# Substitutions in a nanobody against an Acetobacteraceae host attachment protein

The nanobody covered a surface of the Acetobacteraceae host attachment protein that included a helix and a neighboring extended loop with an accessible backbone. All structures and binding outcomes described here were computed, and none was measured.

Target sequence: MSKGTTWYVVADGGKARILAGDADNLRTLQHFDASGHGDTDEDASAGTSQLKAPKSDPHDQSKSHFAKQVAARLNEAVRTGKVDEIVLAAPAHMLHDIREALDKAASAKLGKSLSKDLTNTPEHDLAAHFA

Starting binder sequence: QLQLVETGGGLVKPGGSLRLSCVVSGFTVSSYEMAWVRQAPGKELEWVSSISDGGGSTYYEDSVKGRFTISTDNAKNTLYLQMSSLKPEDTAVYYCARVPEWYDPGDDMYKHWGQGTQVTVSS

Structure prediction before any mutation:
């Protein structure tokens, strides 16, 4: 039986990647973009299109909405048994927003978090940051 | 041992400017993500701005973008927040905070704080 699956999530206020693999060989599973879809992203962006927030300041809604999108994806992945441990890397404000939006089950799978914006870091350079 | 001291607050009219300073001792300001957070009367703490370790990236809450600038002076081990076009809604106690590089589950996001400096924007 394989060991539990760890997902690495790198995010900032406008974009995110979910990666899996081992520490030496991370591969991107999914890419999110708050302002426009990743046009080469193979994932269905159901999480980015399903939610229309109530009328308020669009900038505030966009930021809160994106953290909730990331959290919703993680909540669903934990609920469906796809991931056993989550490692987050994001600037502190984004870490806070994501962590607040995780449900109880997903929060129980949250490992350590790294307060860095690694969204522009190539896959092969990410492992050193998580070591 | 760690110490963060905020200064530069005061009373200013709408449209005015202030520069907040946070002098840091016990650690190197450029080695950590640093943040400004604020608390208006009767409200919860609100993140305002952050600067990454090394200073390569800056982040701003939407309502302050284009009006506030976060920066560091590594020679003085000091974090700054330049505030311009101030509004009554910016009235708050402003705190300088160090962001830990790693968090365990359940940790507070901001563990090391200064005592704060009052900014009051009023006509």
């Amino acid at each position: 039986m394989s060991k539990g699956t760890t997902w690495y999530v790198v995010a900032d206020g406008g974009k995110a990647r979910i990666l899996a693999g081992d520490a030496d060989n991370l591969r991107t599973l999914q890419h999110f973009d708050a302002s426009g879809h990743g046009d080469t992203d193979e994932d269905a962006s159901a999480g980015t299109s399903q939610l229309k927030a109530p009328k308020s300041d669009p900038h505030d809604q966009s930021k809160s909405h994106f953290a909730k999108q990331v959290a919703a994806r993680l909540n669903e992945a934990v609920r469906t048994g796809k991931v056993d441990e989550i490692v987050l890397a994001a600037p502190a404000h984004m870490l806070h927003d994501i962590r607040e939006a995780l449900d109880k089950a997903a929060s129980a799978k949250l490992g350590k978090s790294l307060s860095k914006d690694l969204t522009n870091t190539p896959e092969h350079d990410l492992a050193a940051h998580f070591a | 041992q760690l110490q963060l001291v905020e200064t530069g607050g005061g009373l200013v009219k709408p449209g005015g400017s202030l520069r907040l300073s946070c002098v840091v001792s016990g650690f190197t300001v450029s080695s950590y993500e640093m943040a400004w957070v604020r608390q208006a009367p009767g409200k919860e703490l609100e993140w305002v701005s952050s600067i990454s370790d090394g200073g390569g990236s800056t982040y701003y809450e939407d309502s302050v973008k284009g009006r506030f600038t976060i920066s560091t002076d590594n020679a003085k081990n000091t974090l700054y927040l330049q505030m311009s076009s101030l509004k009554p809604e910016d009235t708050a106690v402003y705190y300088c905070a160090r962001v830990p590089e790693w968090y365990d589950p359940g940790d507070d996001m901001y563990k090391h704080w200064g005592q704060g400096t009052q900014v009051t924007v009023s006509s």

Residues are numbered sequentially along each chain, not by an antibody scheme. The binder's third complementarity-determining region (CDR3) ran alongside target residues Gly111 to Ser115 and reached the target helix at Ala92, Leu95, His96 and Arg99. CDR1, CDR2 and the framework together covered target Pro91 to His93, Lys116 and Asp117. Each design was made by substitution in the incumbent, the best binder up to that point, and compared with it.

## 1. Pro105→Leu

Modeling suggested that Pro105→Leu in CDR3 loosened binding relative to the starting design. The proline had rested against target Gly111, whereas the leucine variant could not be placed on the target with confidence. Proline restricts its own backbone, so its loss may have left the loop less well shaped for this surface. The starting design remained the incumbent.

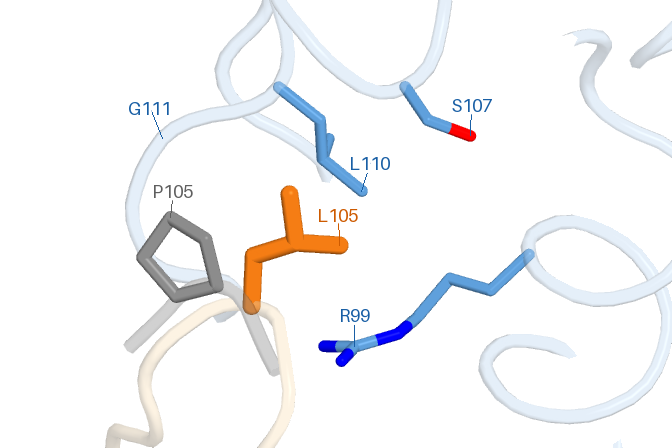
Pro105→Leu, with the old side chain in gray, the new one in orange, and target Arg99, Ser107, Leu110 and Gly111 in blue. These views use one predicted model apiece and draw its polar contacts as dashes; the text follows the consensus of the predictions, so the two can differ.

## 2. Tyr103→Val

The prediction was that Tyr103→Val in CDR3 strengthened binding. The tyrosine had lain against target Leu95, Ser113 and Ser115, and its backbone had hydrogen-bonded to that of Ser113. Valine gave up the packing but kept the bond. Its β-branched side chain favors an extended backbone, which plausibly suited pairing with the target loop. This design became the incumbent.

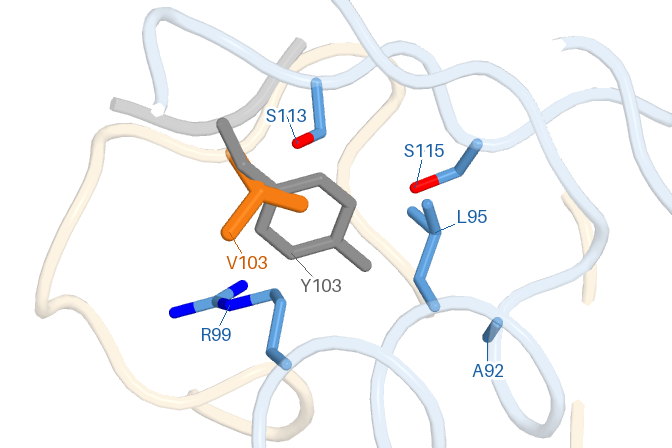
Tyr103→Val, with target Ala92, Leu95, Arg99, Ser113 and Ser115.

## 3. Asp107→Gln

Asp107→Gln in CDR3 gave a binder predicted to be on par with the incumbent. Both residues hydrogen-bonded to target Arg99 through their backbone, which may explain why removing the negative charge mattered little. The substitution was not kept.

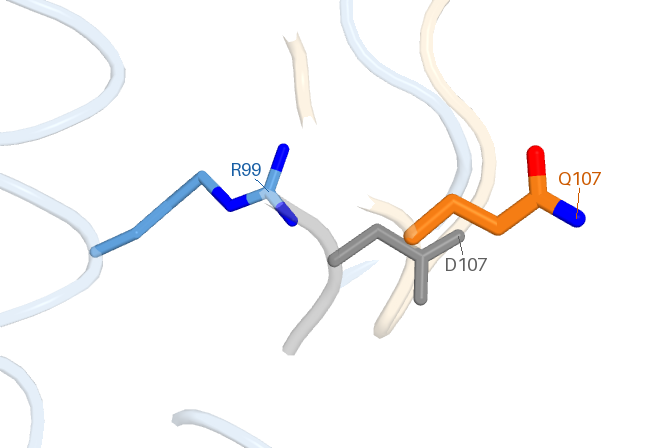
Asp107→Gln, with target Arg99.

## 4. Gly106→Trp

Computed affinity after Gly106→Trp in CDR3 turned out essentially unchanged. Like the glycine, the tryptophan only grazed target Arg99, so its large ring apparently found no surface to cover. Elsewhere, binder Glu101 gained a backbone hydrogen bond to target Ser115 and binder Pro105 met target Leu110, without evident benefit. Glycine was retained.

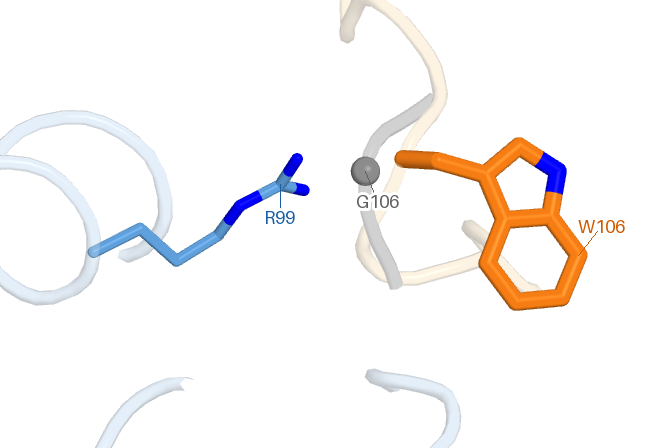
Gly106→Trp, with target Arg99.

## 5. Met109→Glu

With Met109→Glu in CDR3, predicted affinity improved over the incumbent. The methionine had packed against Ala92, Leu95 and His96 of the target helix. Glutamate preserved that packing and added hydrogen bonds to the side chain and backbone of target His96, along with a salt bridge to target Arg99. Its methylene groups seemed to stand in for methionine while its carboxylate complemented the helix's polar, basic residues. The substitution was carried forward with Val103.

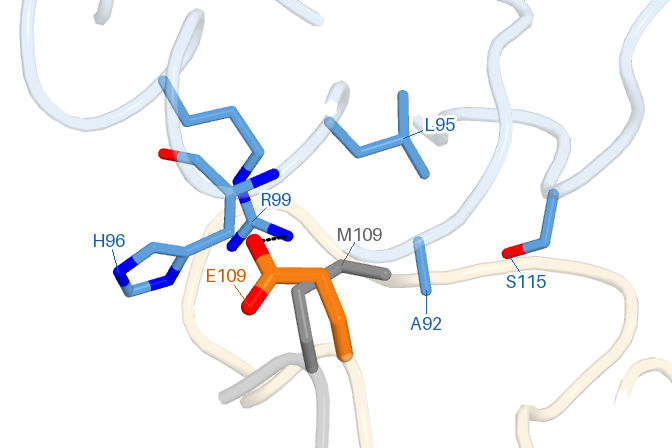
Met109→Glu, with target Ala92, Leu95, His96, Arg99 and Ser115.

## 6. Pro105→Asn and Asp107→Leu

This design combined Pro105→Asn and Asp107→Leu in CDR3, and its modeled binding was far weaker than the incumbent's. The proline had contacted target Gly111 and Lys112, and the aspartate's backbone had bonded to target Arg99. No reliable binding arrangement emerged for the variant. Loss of the proline was a plausible cause given design 1, but the two effects could not be separated. Neither substitution was kept.

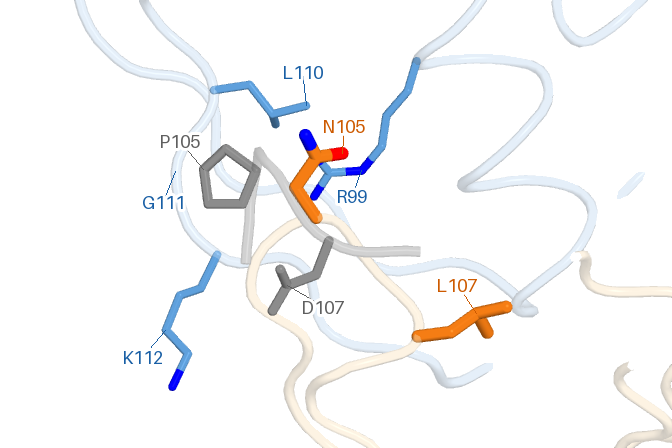
Pro105→Asn and Asp107→Leu, with target Arg99, Leu110, Gly111 and Lys112.

## 7. Trp102→Asn and Glu109→Tyr

Modeling suggested that Trp102→Asn with Glu109→Tyr, both in CDR3, greatly loosened binding. The tryptophan had spanned target Lys112, Ser113, Leu114 and Phe130, while the glutamate had engaged the target helix, including His96 and Arg99. The variant's position on the target was uncertain. Asparagine offers little nonpolar surface and tyrosine lacks the charge for a salt bridge, so either or both could have been responsible. The incumbent stood.

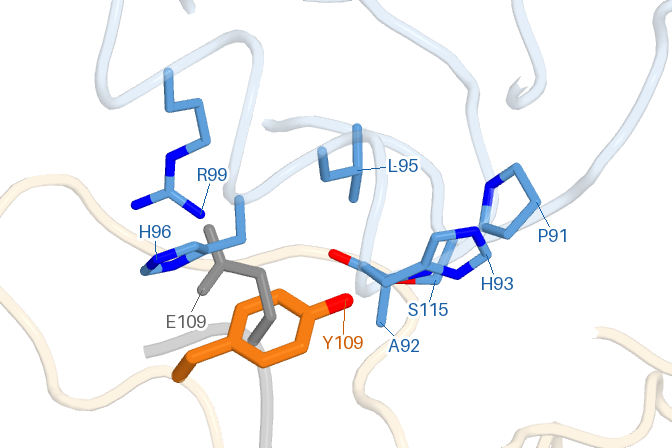
Glu109→Tyr, overlaid on the earlier design's pose, with target residues including Ala92, Leu95, His96 and Arg99.

## 8. Pro105→Trp

Pro105→Trp was predicted to weaken binding severely. The proline had sat against target Gly111 and Lys112, and the tryptophan variant yielded no dependable complex. Aliphatic, polar and aromatic replacements had now all appeared in poorer designs, the polar one alongside another change. This pointed to a need for proline's compact, constraining ring, which was retained.

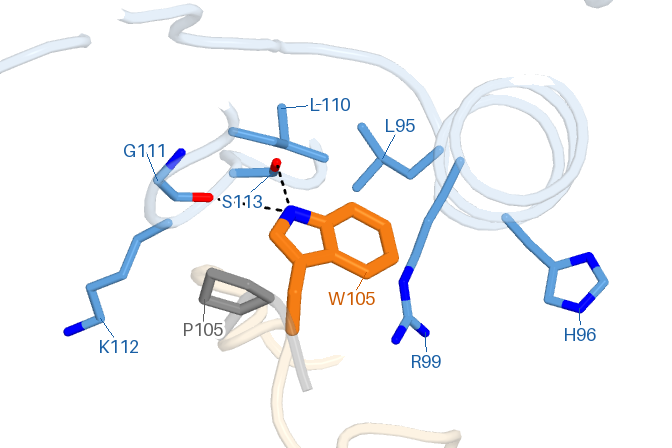
Pro105→Trp, with target residues including Arg99, Leu110, Gly111 and Lys112.

## 9. Val99→Ala and Pro100→Arg

Val99→Ala with Pro100→Arg, early in CDR3, gave a binder predicted to be better than the incumbent. The valine had packed against target Ala92, whereas alanine only brushed target Ala92 and Ser115. Arginine kept the proline's backbone hydrogen bond to target Ser115, and binder Glu109 lost its bond to the backbone of target His96. These contacts did not explain the gain, and neither substitution was tested alone. Both entered the new incumbent.

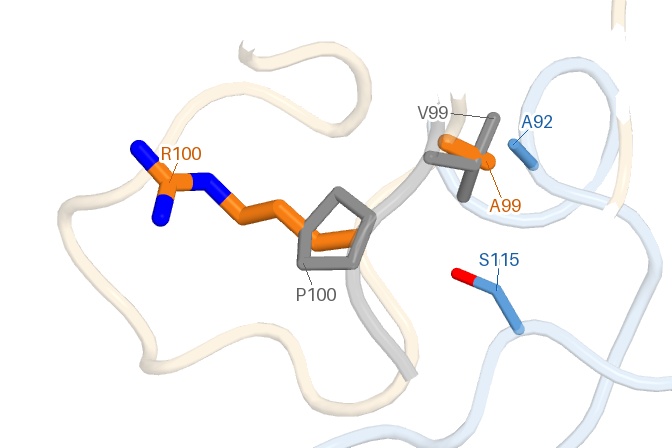
Val99→Ala and Pro100→Arg, with target Ala92 and Ser115.

## 10. Glu109→Met

Computed affinity after the reversion Glu109→Met turned out lower. Methionine packed against target Ala92, Leu95, His96 and Arg99, but the hydrogen bond to His96 and the salt bridge to Arg99 were gone. A new hydrogen bond from binder Glu33 to target Ser115 did not make up the difference. Together with design 5, this suggested that the carboxylate supplied something packing alone could not. Glutamate stayed.

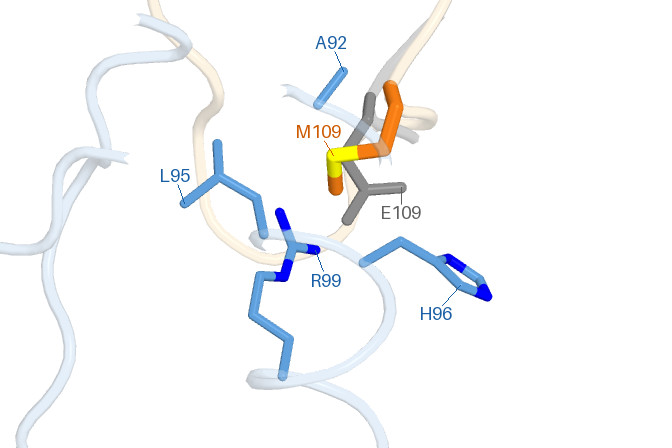
Glu109→Met, with target Ala92, Leu95, His96 and Arg99.

## 11. Ser50→Asp and Tyr110→Gly

With Ser50→Asp in CDR2 and Tyr110→Gly in CDR3, predicted affinity fell far below the incumbent's. The serine had made marginal contact with target His93, and the tyrosine had leaned on target Ala92. The variant had no well-defined placement. Burying a charge, removing an aromatic ring or making CDR3 more flexible might each have contributed. The design was discarded.

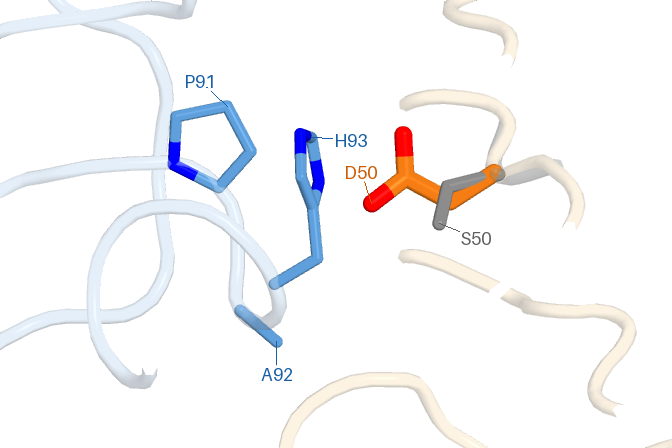
Ser50→Asp, overlaid on the earlier design's pose, with target Pro91, Ala92 and His93.

## 12. Val103→Asp and Glu109→Tyr

This design carried Val103→Asp and Glu109→Tyr, and its modeled binding was much weaker than the incumbent's. The valine had paired with the backbone of target Ser113, and the glutamate had bonded to target His96 and Arg99. The new contacts could not be assigned reliably. Aspartate favors extended backbones less than valine, and tyrosine removed the carboxylate, so the hold on both loop and helix may have suffered. Neither substitution was adopted.

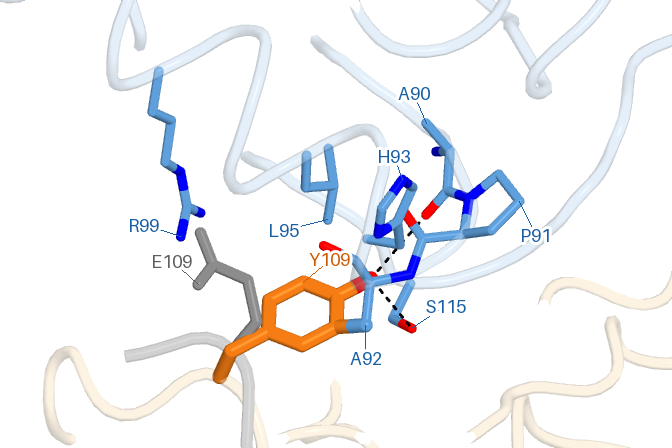
Glu109→Tyr, with target residues including Ala92, His93, Leu95 and Arg99.

## 13. Glu109→Val and Tyr110→His

Modeling suggested that Glu109→Val with Tyr110→His loosened binding sharply. Both original residues had contacted target Ala92, and the glutamate had also held target Leu95, His96 and Arg99. No trustworthy complex was obtained. The short, nonpolar valine side chain cannot reproduce glutamate's polar bonds, a likely cost, although histidine's share remained unknown. The incumbent was unchanged.

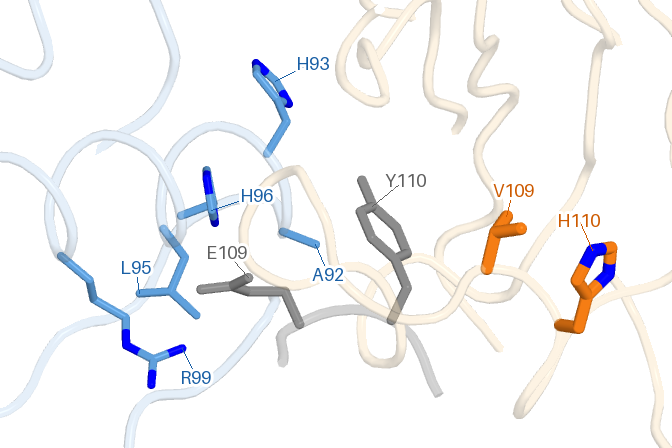
Glu109→Val and Tyr110→His, overlaid on the earlier design's pose, with target Ala92, His93, Leu95, His96 and Arg99.

## 14. Gly106→Met

The prediction was that Gly106→Met greatly weakened binding. The glycine had scarcely reached target Arg99, yet the methionine variant could not be positioned confidently. The contacts did not account for this, and neither did size alone, since the larger tryptophan had been tolerated in design 4. The substitutions adopted since then may have changed what the loop could accommodate. Glycine was kept.

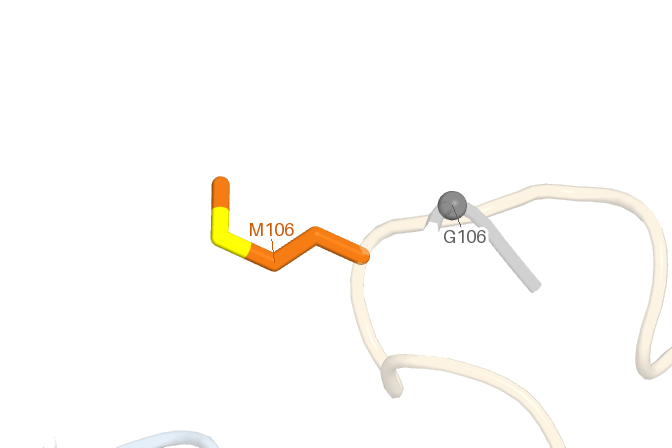
Gly106→Met, overlaid on the earlier design's pose, with no target residue near enough to draw.

## 15. Glu101→Val

Glu101→Val in CDR3 gave a binder expected to be about equal to the incumbent. Both residues formed a backbone-to-backbone hydrogen bond with target Ser115, so this position appeared to act mainly through its main chain. The substitution was not carried forward.

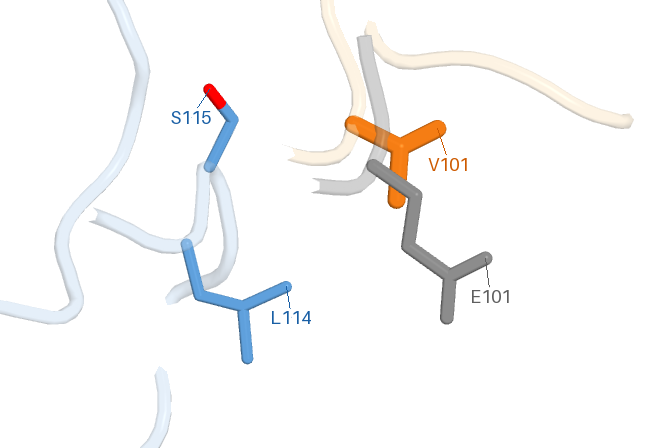
Glu101→Val, with target Leu114 and Ser115.

## 16. Ser31→Asp

Computed affinity after Ser31→Asp in CDR1 turned out about the same. Neither residue made persistent contact with the target, and the added charge presumably faced solvent. Serine was retained.

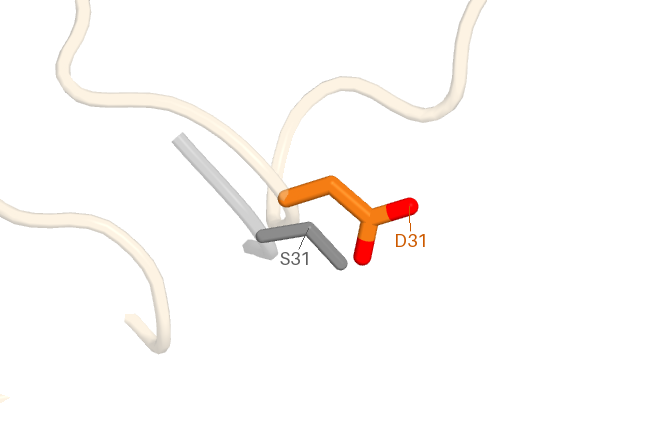
Ser31→Asp, with no target residue near enough to draw.

## 17. Arg100→Ala and Lys111→Tyr

With Arg100→Ala and Lys111→Tyr in CDR3, predicted affinity was greatly diminished. Alanine preserved the backbone hydrogen bond to target Ser115. The lysine had made no lasting contact, whereas tyrosine packed against target Ala92 and hydrogen-bonded to the backbone of target His93. However, binder Trp102 lost its contact with target Phe130. The loop may have shifted at the expense of that aromatic packing, though neither substitution could be singled out. The design was set aside.

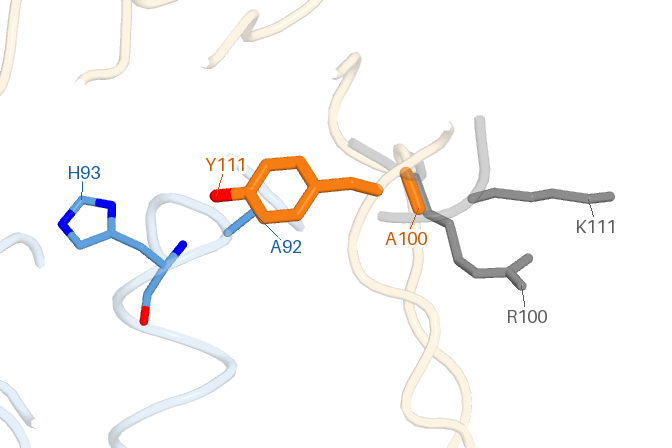
Arg100→Ala and Lys111→Tyr, with target Ala92 and His93.

## The best design

Design 9 was the best overall and was predicted to bind far better than the starting nanobody, with a confidently modeled interface. It carried Val99→Ala, Pro100→Arg, Tyr103→Val and Met109→Glu, all in CDR3.

Final binder sequence: QLQLVETGGGLVKPGGSLRLSCVVSGFTVSSYEMAWVRQAPGKELEWVSSISDGGGSTYYEDSVKGRFTISTDNAKNTLYLQMSSLKPEDTAVYYCARAREWVDPGDDEYKHWGQGTQVTVSS

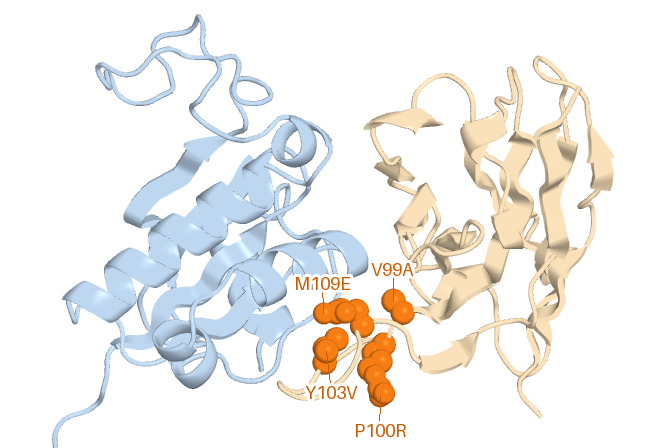
The final complex, with the target in pale blue, the binder in pale orange, and the side chains that differ from the start as orange spheres.

## What the predictions favored

Along the target loop, the predictions favored backbone hydrogen bonds, from binder positions 100 and 101 to target Ser115 and from binder position 103 to target Ser113. Valine was preferred to tyrosine at 103, while 101 accepted glutamate or valine. Binder Ala99 and Arg100 were favored as a pair. Binder Trp102 supplied a broad aromatic surface against target Leu114 and Phe130, although its contribution was never isolated, and binder Pro105 fitted against target Gly111.

On the target helix, the clearest preference was for glutamate at binder position 109, which combined packing with a hydrogen bond to target His96 and a salt bridge to target Arg99. The backbones of binder Asp104 and Asp107 also bonded to that arginine, and binder Tyr110 covered target Ala92. Binder residues that were never varied completed the interface: Glu33, Trp47 and Tyr59 lay around target Pro91 to His93, Tyr59 bonded to target Asp117, and Asp53 paired with target Lys116.

The predictions argued against replacing binder Pro105 or Glu109, and against methionine at binder position 106. Paired substitutions gave less direct warnings against shrinking binder Trp102 or Tyr110, placing aspartate at binder position 50 or 103, and adding new contacts at the cost of packing against target Phe130.